The target is a branched-chain amino acid aminotransferase from Cytophagales, or possibly one domain of it.

Target sequence: MKKGIYILIGTALWLSSCTGGSKNTDAVISETASTTGHYGEFVSVDRAVTVSEMFTTLQQTGSFDGKVKGEISEVCKSKGCWMTLELPDGNKMRVTFKDYSFFVPTQSSGYMAVIEGKAARTITDVETLRHFAEDEGLPSAEIQKINSPKEEYTFEAEGVLIQEI

Starting binder sequence: DELKKLKFLEKFLKNFFKNPEHWQNISMQELYITFKGRGGGVSYEQFKKIYKKYKKKYEKLLKKLKKQQ

Co-folded model of the target and the binder:
Amino acid sequence: MKKGIYILIGTALWLSSCTGGSKNTDAVISETASTTGHYGEFVSVDRAVTVSEMFTTLQQTGSFDGKVKGEISEVCKSKGCWMTLELPDGNKMRVTFKDYSFFVPTQSSGYMAVIEGKAARTITDVETLRHFAEDEGLPSAEIQKINSPKEEYTFEAEGVLIQEI
Amino acid sequence: DELKKLKFLEKFLKNFFKNPEHWQNISMQELYITFKGRGGGVSYEQFKKIYKKYKKKYEKLLKKLKKQQ
């Protein structure tokens, strides 16, 4: 009798978590478990630099190659095709995935990530920015307000490890 | 050289257009910024011309696949 209870306790824990009051709890746990983990190539946490350290390198040389640890700010809400990390100057760095070969969960915002790959600083001149605006259909008055080049930062991730904060 | 720049652009666009989820959710302008950040060396106007060619090709392919299902 006691030996059968041990087996049933294991089964009962599984069945008890299926009762009605646990619905919201199970959904939260399932959502967290489906968010953390490895996406793309495996990424170890060793030798990851901070976003600030990476940003300094980007400002000095225009490129960075390595691992970065930072909080995920935004994720493409449609399919997780890109995400962002916040930079020390308040701007955001767009993270895209190598060969467009993988996605991150759309619920990844607020999680800590370790990303591995290459970052670059890109400067878009005024003429090109105005062509963007023309292609978007903006009125001439709005296009005429575009008078400065735009500096942007991108990261091509070969892999992403998502962890809880 | 020019040939290397065009081969890089073509490889970049082929990888992008393989998955409809990407080109349905990422604008051409956003993609150009990413391409430039990866060392792409063509003008926006040349990028746009070739992007539109690939988009039309893959839209036709997707339509054929859906019609066969």
């Amino acid at each position: 009798m006691k030996k059968g209870i041990y087996i049933l306790i294991g089964t009962a824990l599984w069945l008890s978590s299926c009762t009605g009051g646990s619905k919201n709890t199970d959904a939260v746990i399932s959502e967290t478990a489906s968010t953390t983990g490895h996406y793309g190539e495996f990424v170890s946490v060793d030798r990851a630099v901070t976003v600030s350290e990476m940003f300094t390198t980007l400002q000095q040389t225009g490129s960075f190659d390595g691992k970065v640890k930072g909080e995920i700010s935004e994720v493409c809400k449609s399919k997780g095709c890109w995400m962002t990390l916040e930079l020390p100057d308040g701007n955001k760095m767009r993270v895209t995935f190598k060969d467009y070969s993988f996605f991150v969960p759309t619920q990844s915002s607020g999680y800590m990530a370790v990303i591995e790959g290459k970052a670059a600083r890109t400067i878009t001149d005024v003429e090109t920015l105005r062509h963007f605006a023309e292609d978007e259909g903006l009125p001439s008055a709005e296009i005429q307000k575009i008078n400065s080049p735009k500096e942007e930062y991108t990261f091509e991730a070969e892999g992403v490890l998502i962890q809880e904060i | 050289d020019e040939l290397k720049k065009l081969k890089f652009l073509e490889k970049f666009l082929k990888n992008f257009f393989k998955n409809p989820e990407h080109w349905q959710n990422i604008s051409m302008q956003e993609l150009y910024i990413t391409f430039k950040g990866r060392g792409g060396g063509v003008s926006y106007e040349q990028f746009k011309k070739i992007y539109k060619k690939y988009k039309k090709k893959y839209e036709k392919l997707l339509k054929k696949l859906k019609k066969q299902q």

The site spans loops bearing Cys81, Asp99, Tyr100 and Phe103, strands bearing Arg94, Thr96, Thr122 and Glu156, and a helical stretch from Thr128 to Glu136. The binder is a 69-residue minibinder, so every residue numbered above 69 belongs to the target, and every edit is to the binder. All structures and binding outcomes here come from computation, not measurement.

## Position 25

What happens on changing asparagine 25 to serine, in a loop where it hydrogen bonds to the target's Ser78? The result is a better predicted binder and becomes the running best. Ser25 gives up that bond and rests against Cys81, so a shorter side chain may fit this target loop more closely.

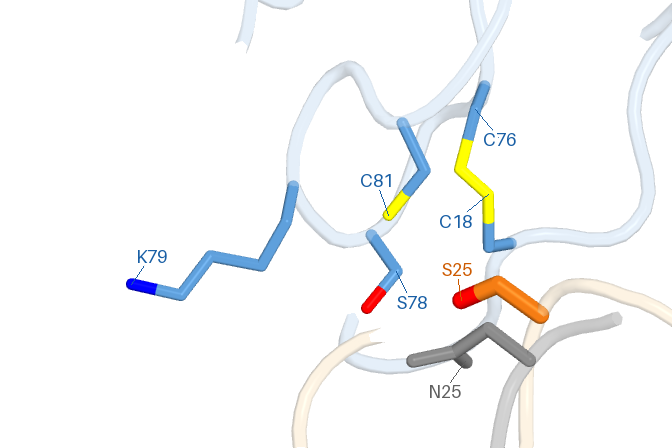
Asparagine 25 to serine near Ser78 and Cys81, with the old side chain gray, the new one orange and target residues blue. In every panel, a dashed line is a polar contact in that particular model; the discussion ignores those that don't recur across predictions.

## Positions 28, 34 and 44

What about methionine 28 to histidine, threonine 34 to isoleucine and tyrosine 44 to leucine together? Met28 grazes Asp135, Thr34 grazes Thr96 and Tyr100, and Tyr44 lies against Thr128, His131, Phe132 and Asp135, hydrogen bonding to the last.

This is a far poorer predicted binder and is dropped. His28 and Ile34 touch the target only lightly, while Leu44 keeps just Phe132. Losing tyrosine's broad ring and hydroxyl is the likeliest cause, though that edit is not isolated.

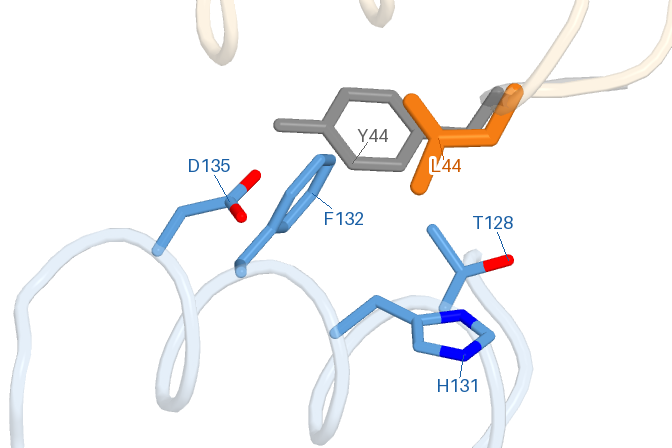
Tyrosine 44 to leucine beside Thr128, His131, Phe132 and Asp135.

## Position 34

How does threonine 34 to asparagine fare, given the threonine's faint contact with Thr96 and Tyr100? It makes a better predicted binder and is kept. Asn34 brushes the same residues plus Thr154, and the binder's Arg38 now leans on Tyr100. Such small shifts leave the gain largely unexplained.

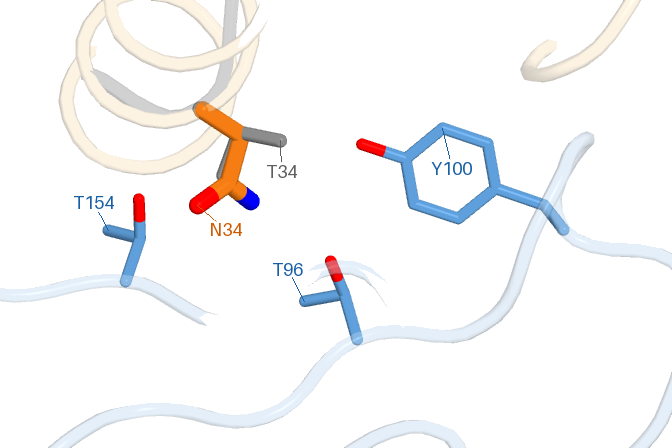
Threonine 34 to asparagine near Thr96, Tyr100 and Thr154.

## Positions 16 and 29

Phe16 in the binder's first helix rests on Tyr100, and Gln29 in its second rests on Phe132. What follows from phenylalanine 16 to tyrosine with glutamine 29 to leucine?

The pair gives a far poorer predicted binder and is discarded. Both contacts survive, and Leu29 also reaches Glu136. Burying a new hydroxyl or setting a greasy side chain against a carboxylate could be costly, but the contacts do not settle it.

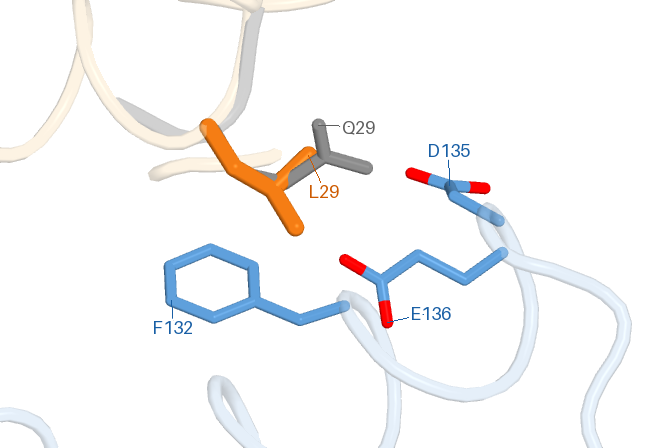
Glutamine 29 to leucine beside Phe132, Asp135 and Glu136.

## Position 36

Where the binder lies against Thr122, what does lysine 36 to arginine do? It yields a comparable predicted binder, so the running best stands. Arg36 keeps that contact and hydrogen bonds to Thr124 and the backbone of Ile123. Exposed bonds like these may do little more than replace bonds to water.

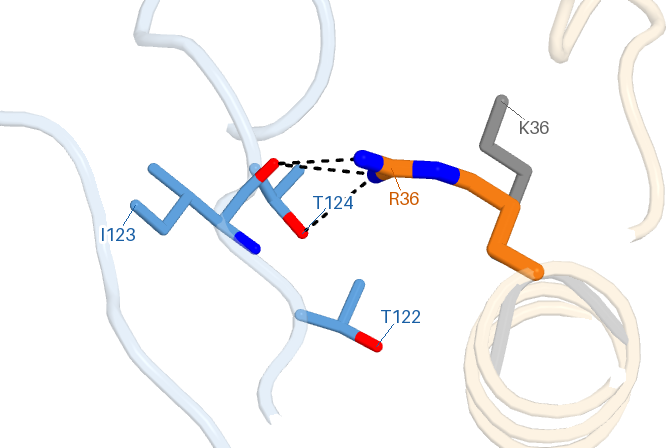
Lysine 36 to arginine beside Thr122, Ile123 and Thr124.

## Positions 30 and 38

What comes of glutamate 30 to glutamine and arginine 38 to glutamine? Glu30 forms a salt bridge with Arg94. Arg38 forms one with Glu156, hydrogen bonds to Thr96 and touches Tyr100.

The variant is a better predicted binder, and both edits carry forward. Gln30 lies against Arg94 and Gln38 against Glu156, with both salt bridges gone. Neutral amides may be cheaper to bury here than charges, although neither edit can claim the credit alone.

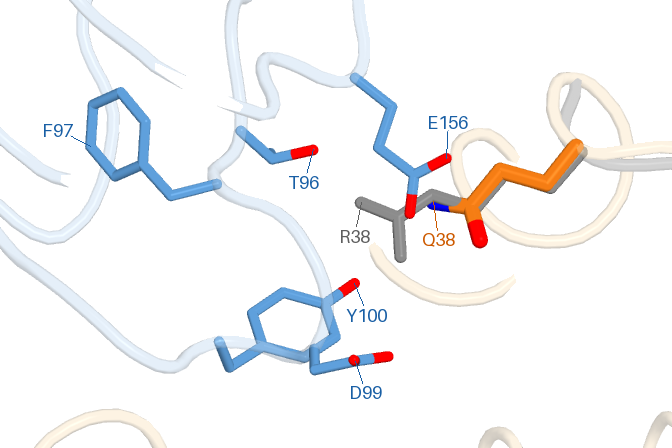
Arginine 38 to glutamine near Thr96, Asp99, Tyr100 and Glu156.

## Positions 21 and 33

With the binder's Glu21 against Phe103 and Ile33 against Phe132, how do glutamate 21 to threonine and isoleucine 33 to tyrosine fare? They produce a far poorer predicted binder, which cannot be placed reliably on the target, and are dropped. Tyrosine may be too bulky for isoleucine's space, or threonine too short to reach Phe103.

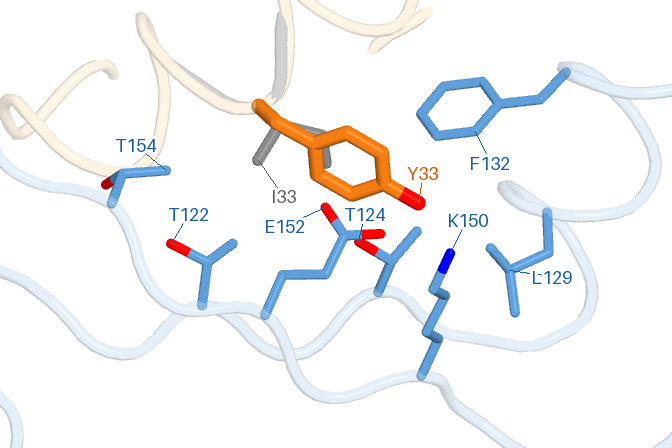
Isoleucine 33 to tyrosine near Thr122, Phe132 and Glu152, overlaid on the earlier design's pose.

## Position 37

What is the effect of glycine 37 to valine, where the second helix skims Ala120, Thr122 and Thr154? The design is a far poorer predicted binder and is set aside. Val37 presses on Thr154. Glycine has no side chain, so it probably lets the helix sit closer to the strands than valine can.

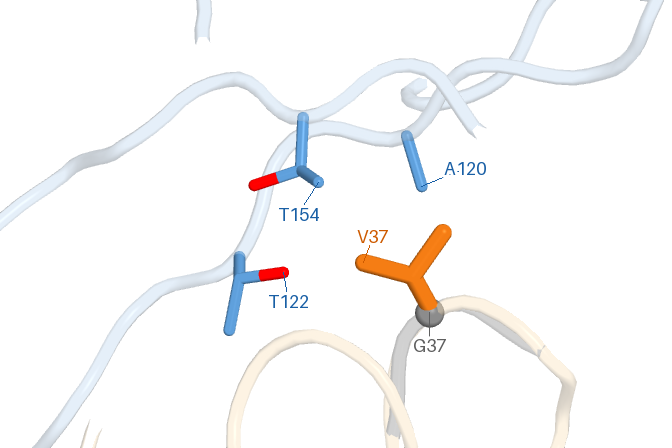
Glycine 37 to valine near Ala120, Thr122 and Thr154, with the old binder overlaid on the new pose.

## Positions 32, 33 and 44

The binder's Tyr32, Ile33 and Tyr44 all touch Phe132, and Tyr44 also hydrogen bonds to Asp135. What happens with tyrosine 32 to isoleucine, isoleucine 33 to threonine and tyrosine 44 to phenylalanine?

A far poorer predicted binder results, and the running best stays. Ile32 still meets Phe132, but Thr33 leaves it and hydrogen bonds to Glu152. Phe44 retains the other helix contacts but loses Asp135. Thinner cover on Phe132 and the missing hydroxyl may both contribute.

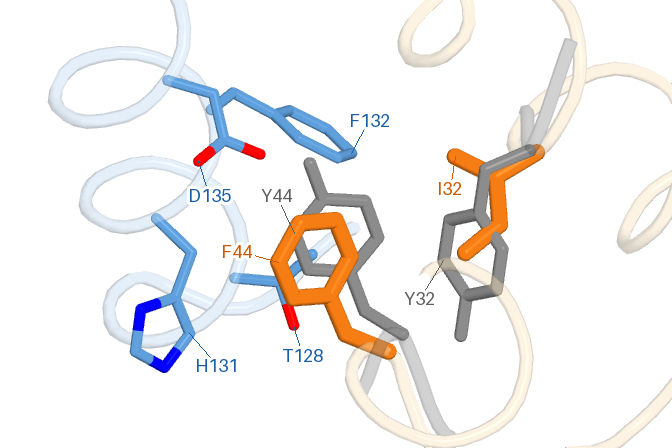
Tyrosine 44 to phenylalanine and tyrosine 32 to isoleucine beside Thr128, His131, Phe132 and Asp135.

## Positions 21 and 26

What about glutamate 21 to leucine and isoleucine 26 to glutamate, loop residues that touch Phe103 and Tyr100 respectively? This is a far poorer predicted binder, with no dependable placement, and it is not kept. A charge may be unwelcome in isoleucine's nonpolar spot, or Glu21 may be needed near the positively charged Lys79.

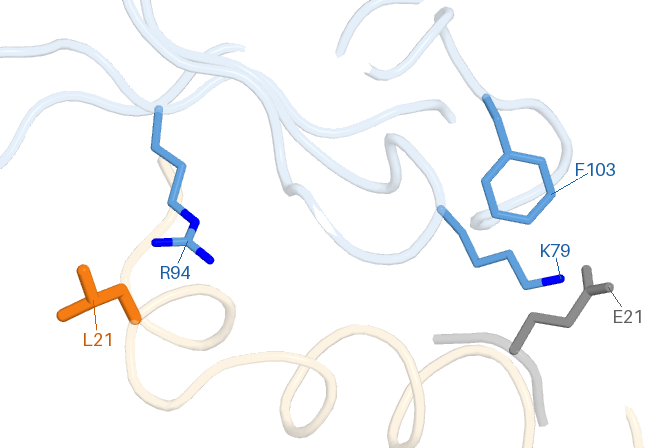
Glutamate 21 to leucine near Lys79, Arg94 and Phe103, overlaid on the earlier design's pose.

## Position 15

How does asparagine 15 to lysine affect a residue that touches and hydrogen bonds to Asp99? The variant is neither a better nor a poorer predicted binder and is not adopted. Lys15 forms a salt bridge with Asp99, apparently an even trade of one polar link for another.

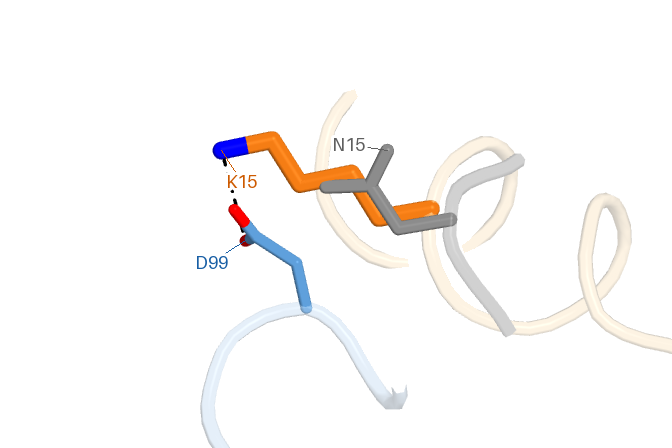
Asparagine 15 to lysine beside Asp99.

## Position 38

What does glutamine 38 to valine do at the contact with Glu156? It gives an equivalent predicted binder, leaving the running best unchanged. Val38 still touches Glu156, and the binder's Ile26 picks up Trp82. Position 38 seems to accept a modest side chain, polar or not.

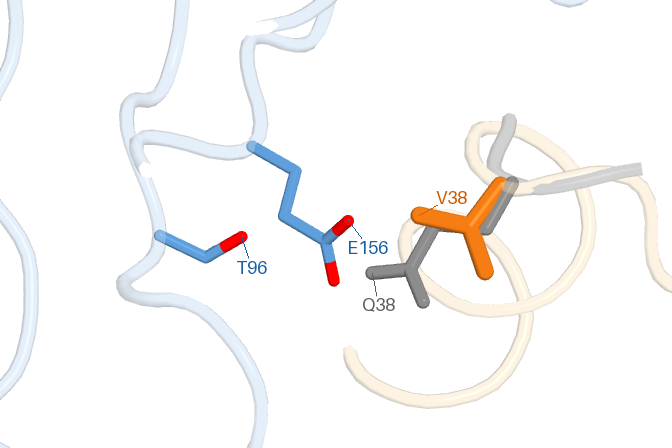
Glutamine 38 to valine near Thr96 and Glu156.

## Position 45

In the third helix, where the binder just grazes His131, what follows from glutamate 45 to aspartate? The design is much the same as a predicted binder and is not taken forward. Asp45 also grazes His131, suggesting that side-chain length matters little at this edge.

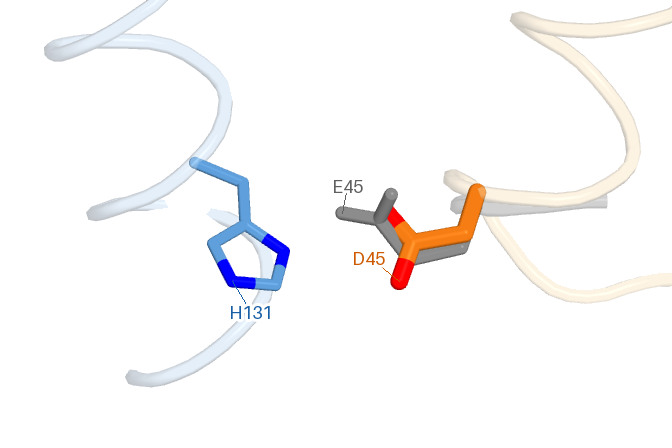
Glutamate 45 to aspartate near His131.

## Positions 6, 34 and 36

What happens when leucine 6 to isoleucine, asparagine 34 to valine and lysine 36 to arginine come together? Leu6 has no lasting target contact, Asn34 brushes Thr96, Tyr100 and Thr154, and Lys36 now only brushes Thr122.

The combination is a better predicted binder and becomes the running best. Ile6 stays clear of the target, Val34 settles on Thr96, and Arg36 meets Thr122 and hydrogen bonds to the Ile123 backbone. The binder's Ile26 shifts from Tyr100 to Arg94, and its Leu31 also leaves Tyr100. Arginine alone made no difference earlier, so valine's fit against the threonine is a plausible but unproven source of the gain.

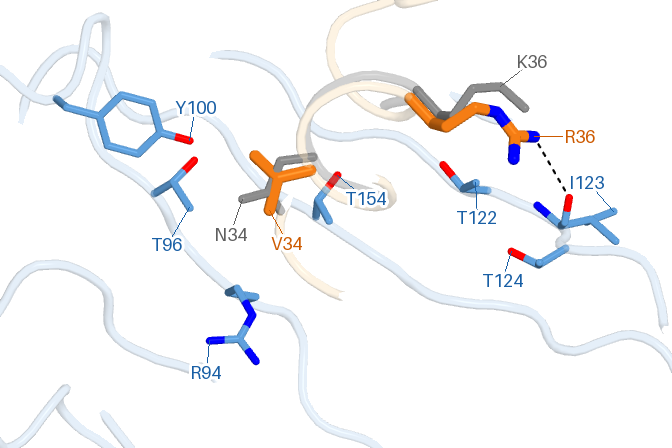
Asparagine 34 to valine and lysine 36 to arginine near Thr96, Thr122 and Ile123.

## Positions 21 and 36

How do glutamate 21 to lysine and arginine 36 to proline fare? Glu21 touches Lys79 and Phe103, while Arg36 holds Thr122 and the Ile123 backbone.

They make a far poorer predicted binder, whose position on the target is uncertain, and both are dropped. Lys21 would bring a like charge near Lys79, and proline lacks the backbone hydrogen that helps hold a helix together. Either could be responsible.

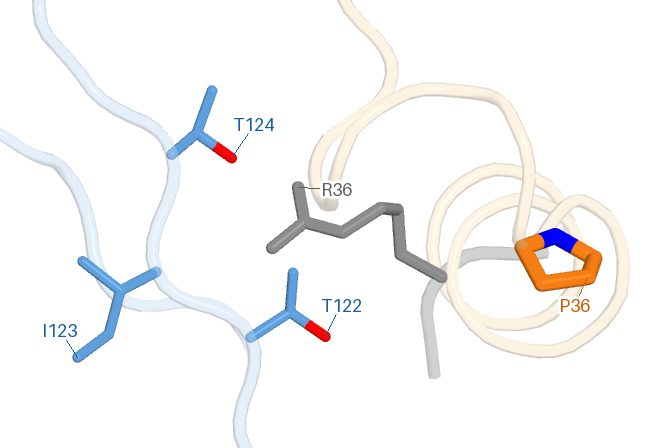
Arginine 36 to proline near Thr122, Ile123 and Thr124, overlaid on the earlier design's pose.

## Position 37 again

What about glycine 37 to leucine, at the light contact with Ala120, Thr122 and Thr154? This too is a far poorer predicted binder and is discarded. No trustworthy complex emerges. Together with valine, it suggests that the strands leave no room here for a bulky side chain.

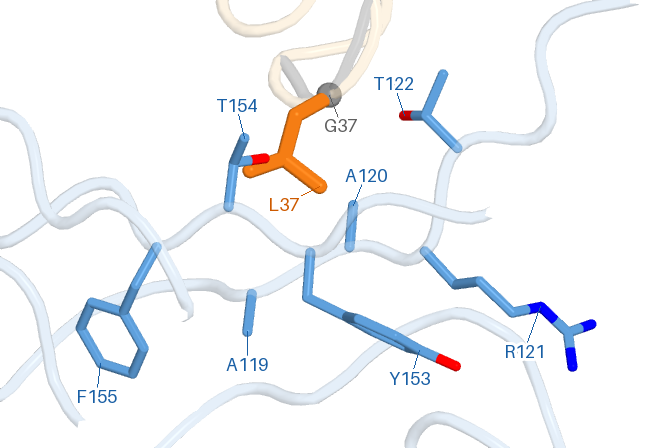
Glycine 37 to leucine near Ala120, Thr122 and Thr154, overlaid on the earlier design's pose.

## Positions 38 and 48

The binder's Gln38 hydrogen bonds to Glu156, and its Lys48 forms a salt bridge with Asp135. What comes of glutamine 38 to tryptophan with lysine 48 to tyrosine?

The outcome is a poorer predicted binder, so the running best holds. Trp38 spreads across Thr96 through Tyr100 and Glu156, hydrogen bonding to Thr96. Tyr48 touches Asp135 without a charge pairing, and the binder's Asn15 loses its hydrogen bond to Asp99. The added surface may not repay the lost polar links.

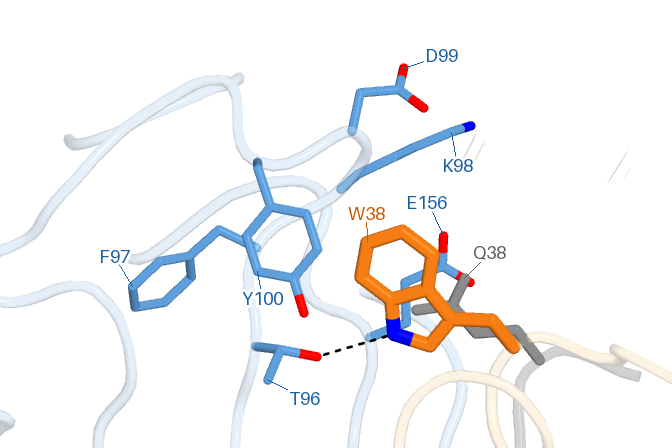
Glutamine 38 to tryptophan beside Thr96, Asp99, Tyr100 and Glu156.

## What the predictions favor

The best design overall comes from the trial at positions 6, 34 and 36. It carries Ile6, Ser25, Gln30, Val34, Arg36 and Gln38, and is a far better predicted binder than the start, with a confidently modelled interface.

Final binder sequence: DELKKIKFLEKFLKNFFKNPEHWQSISMQQLYIVFRGQGGGVSYEQFKKIYKKYKKKYEKLLKKLKKQQ

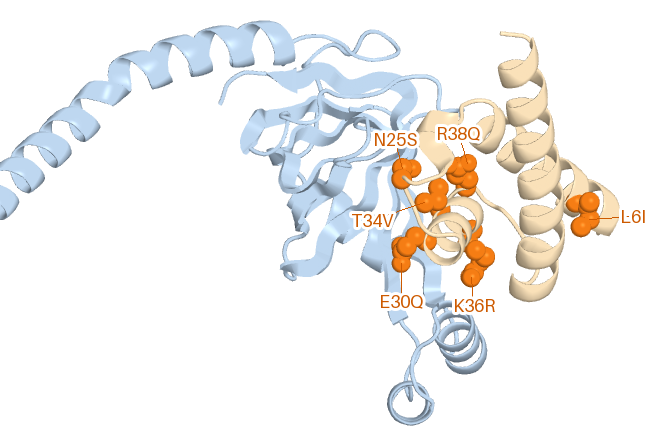
The final complex, with the target pale blue, the binder pale orange and side chains that differ from the start as orange spheres.

The predictions favor a binder that covers two aromatic residues on the target. Tyr100 is met by the rings of the binder's Phe12, Phe16 and His22, and Phe132 by its Gln29, Tyr32, Ile33 and Tyr44. Tyr44's hydroxyl and Lys48's charge suit the neighboring Asp135, although the evidence for both comes from combined edits.

Against the strands, the clearest preference is for glycine at binder position 37. Valine fits at 34, and modest neutral side chains suit 30 and 38. In the binder's loop, serine is favored at 25, and every variant that replaces Glu21 fares much worse, always alongside another edit. Positions 15, 36 and 45 tolerate the polar swaps tried.

The predictions argue against bulk at 37 and, less directly, against proline in the second helix or trimming the residues around Phe132. Extra contacts and salt bridges do not by themselves make a better predicted binder for this target.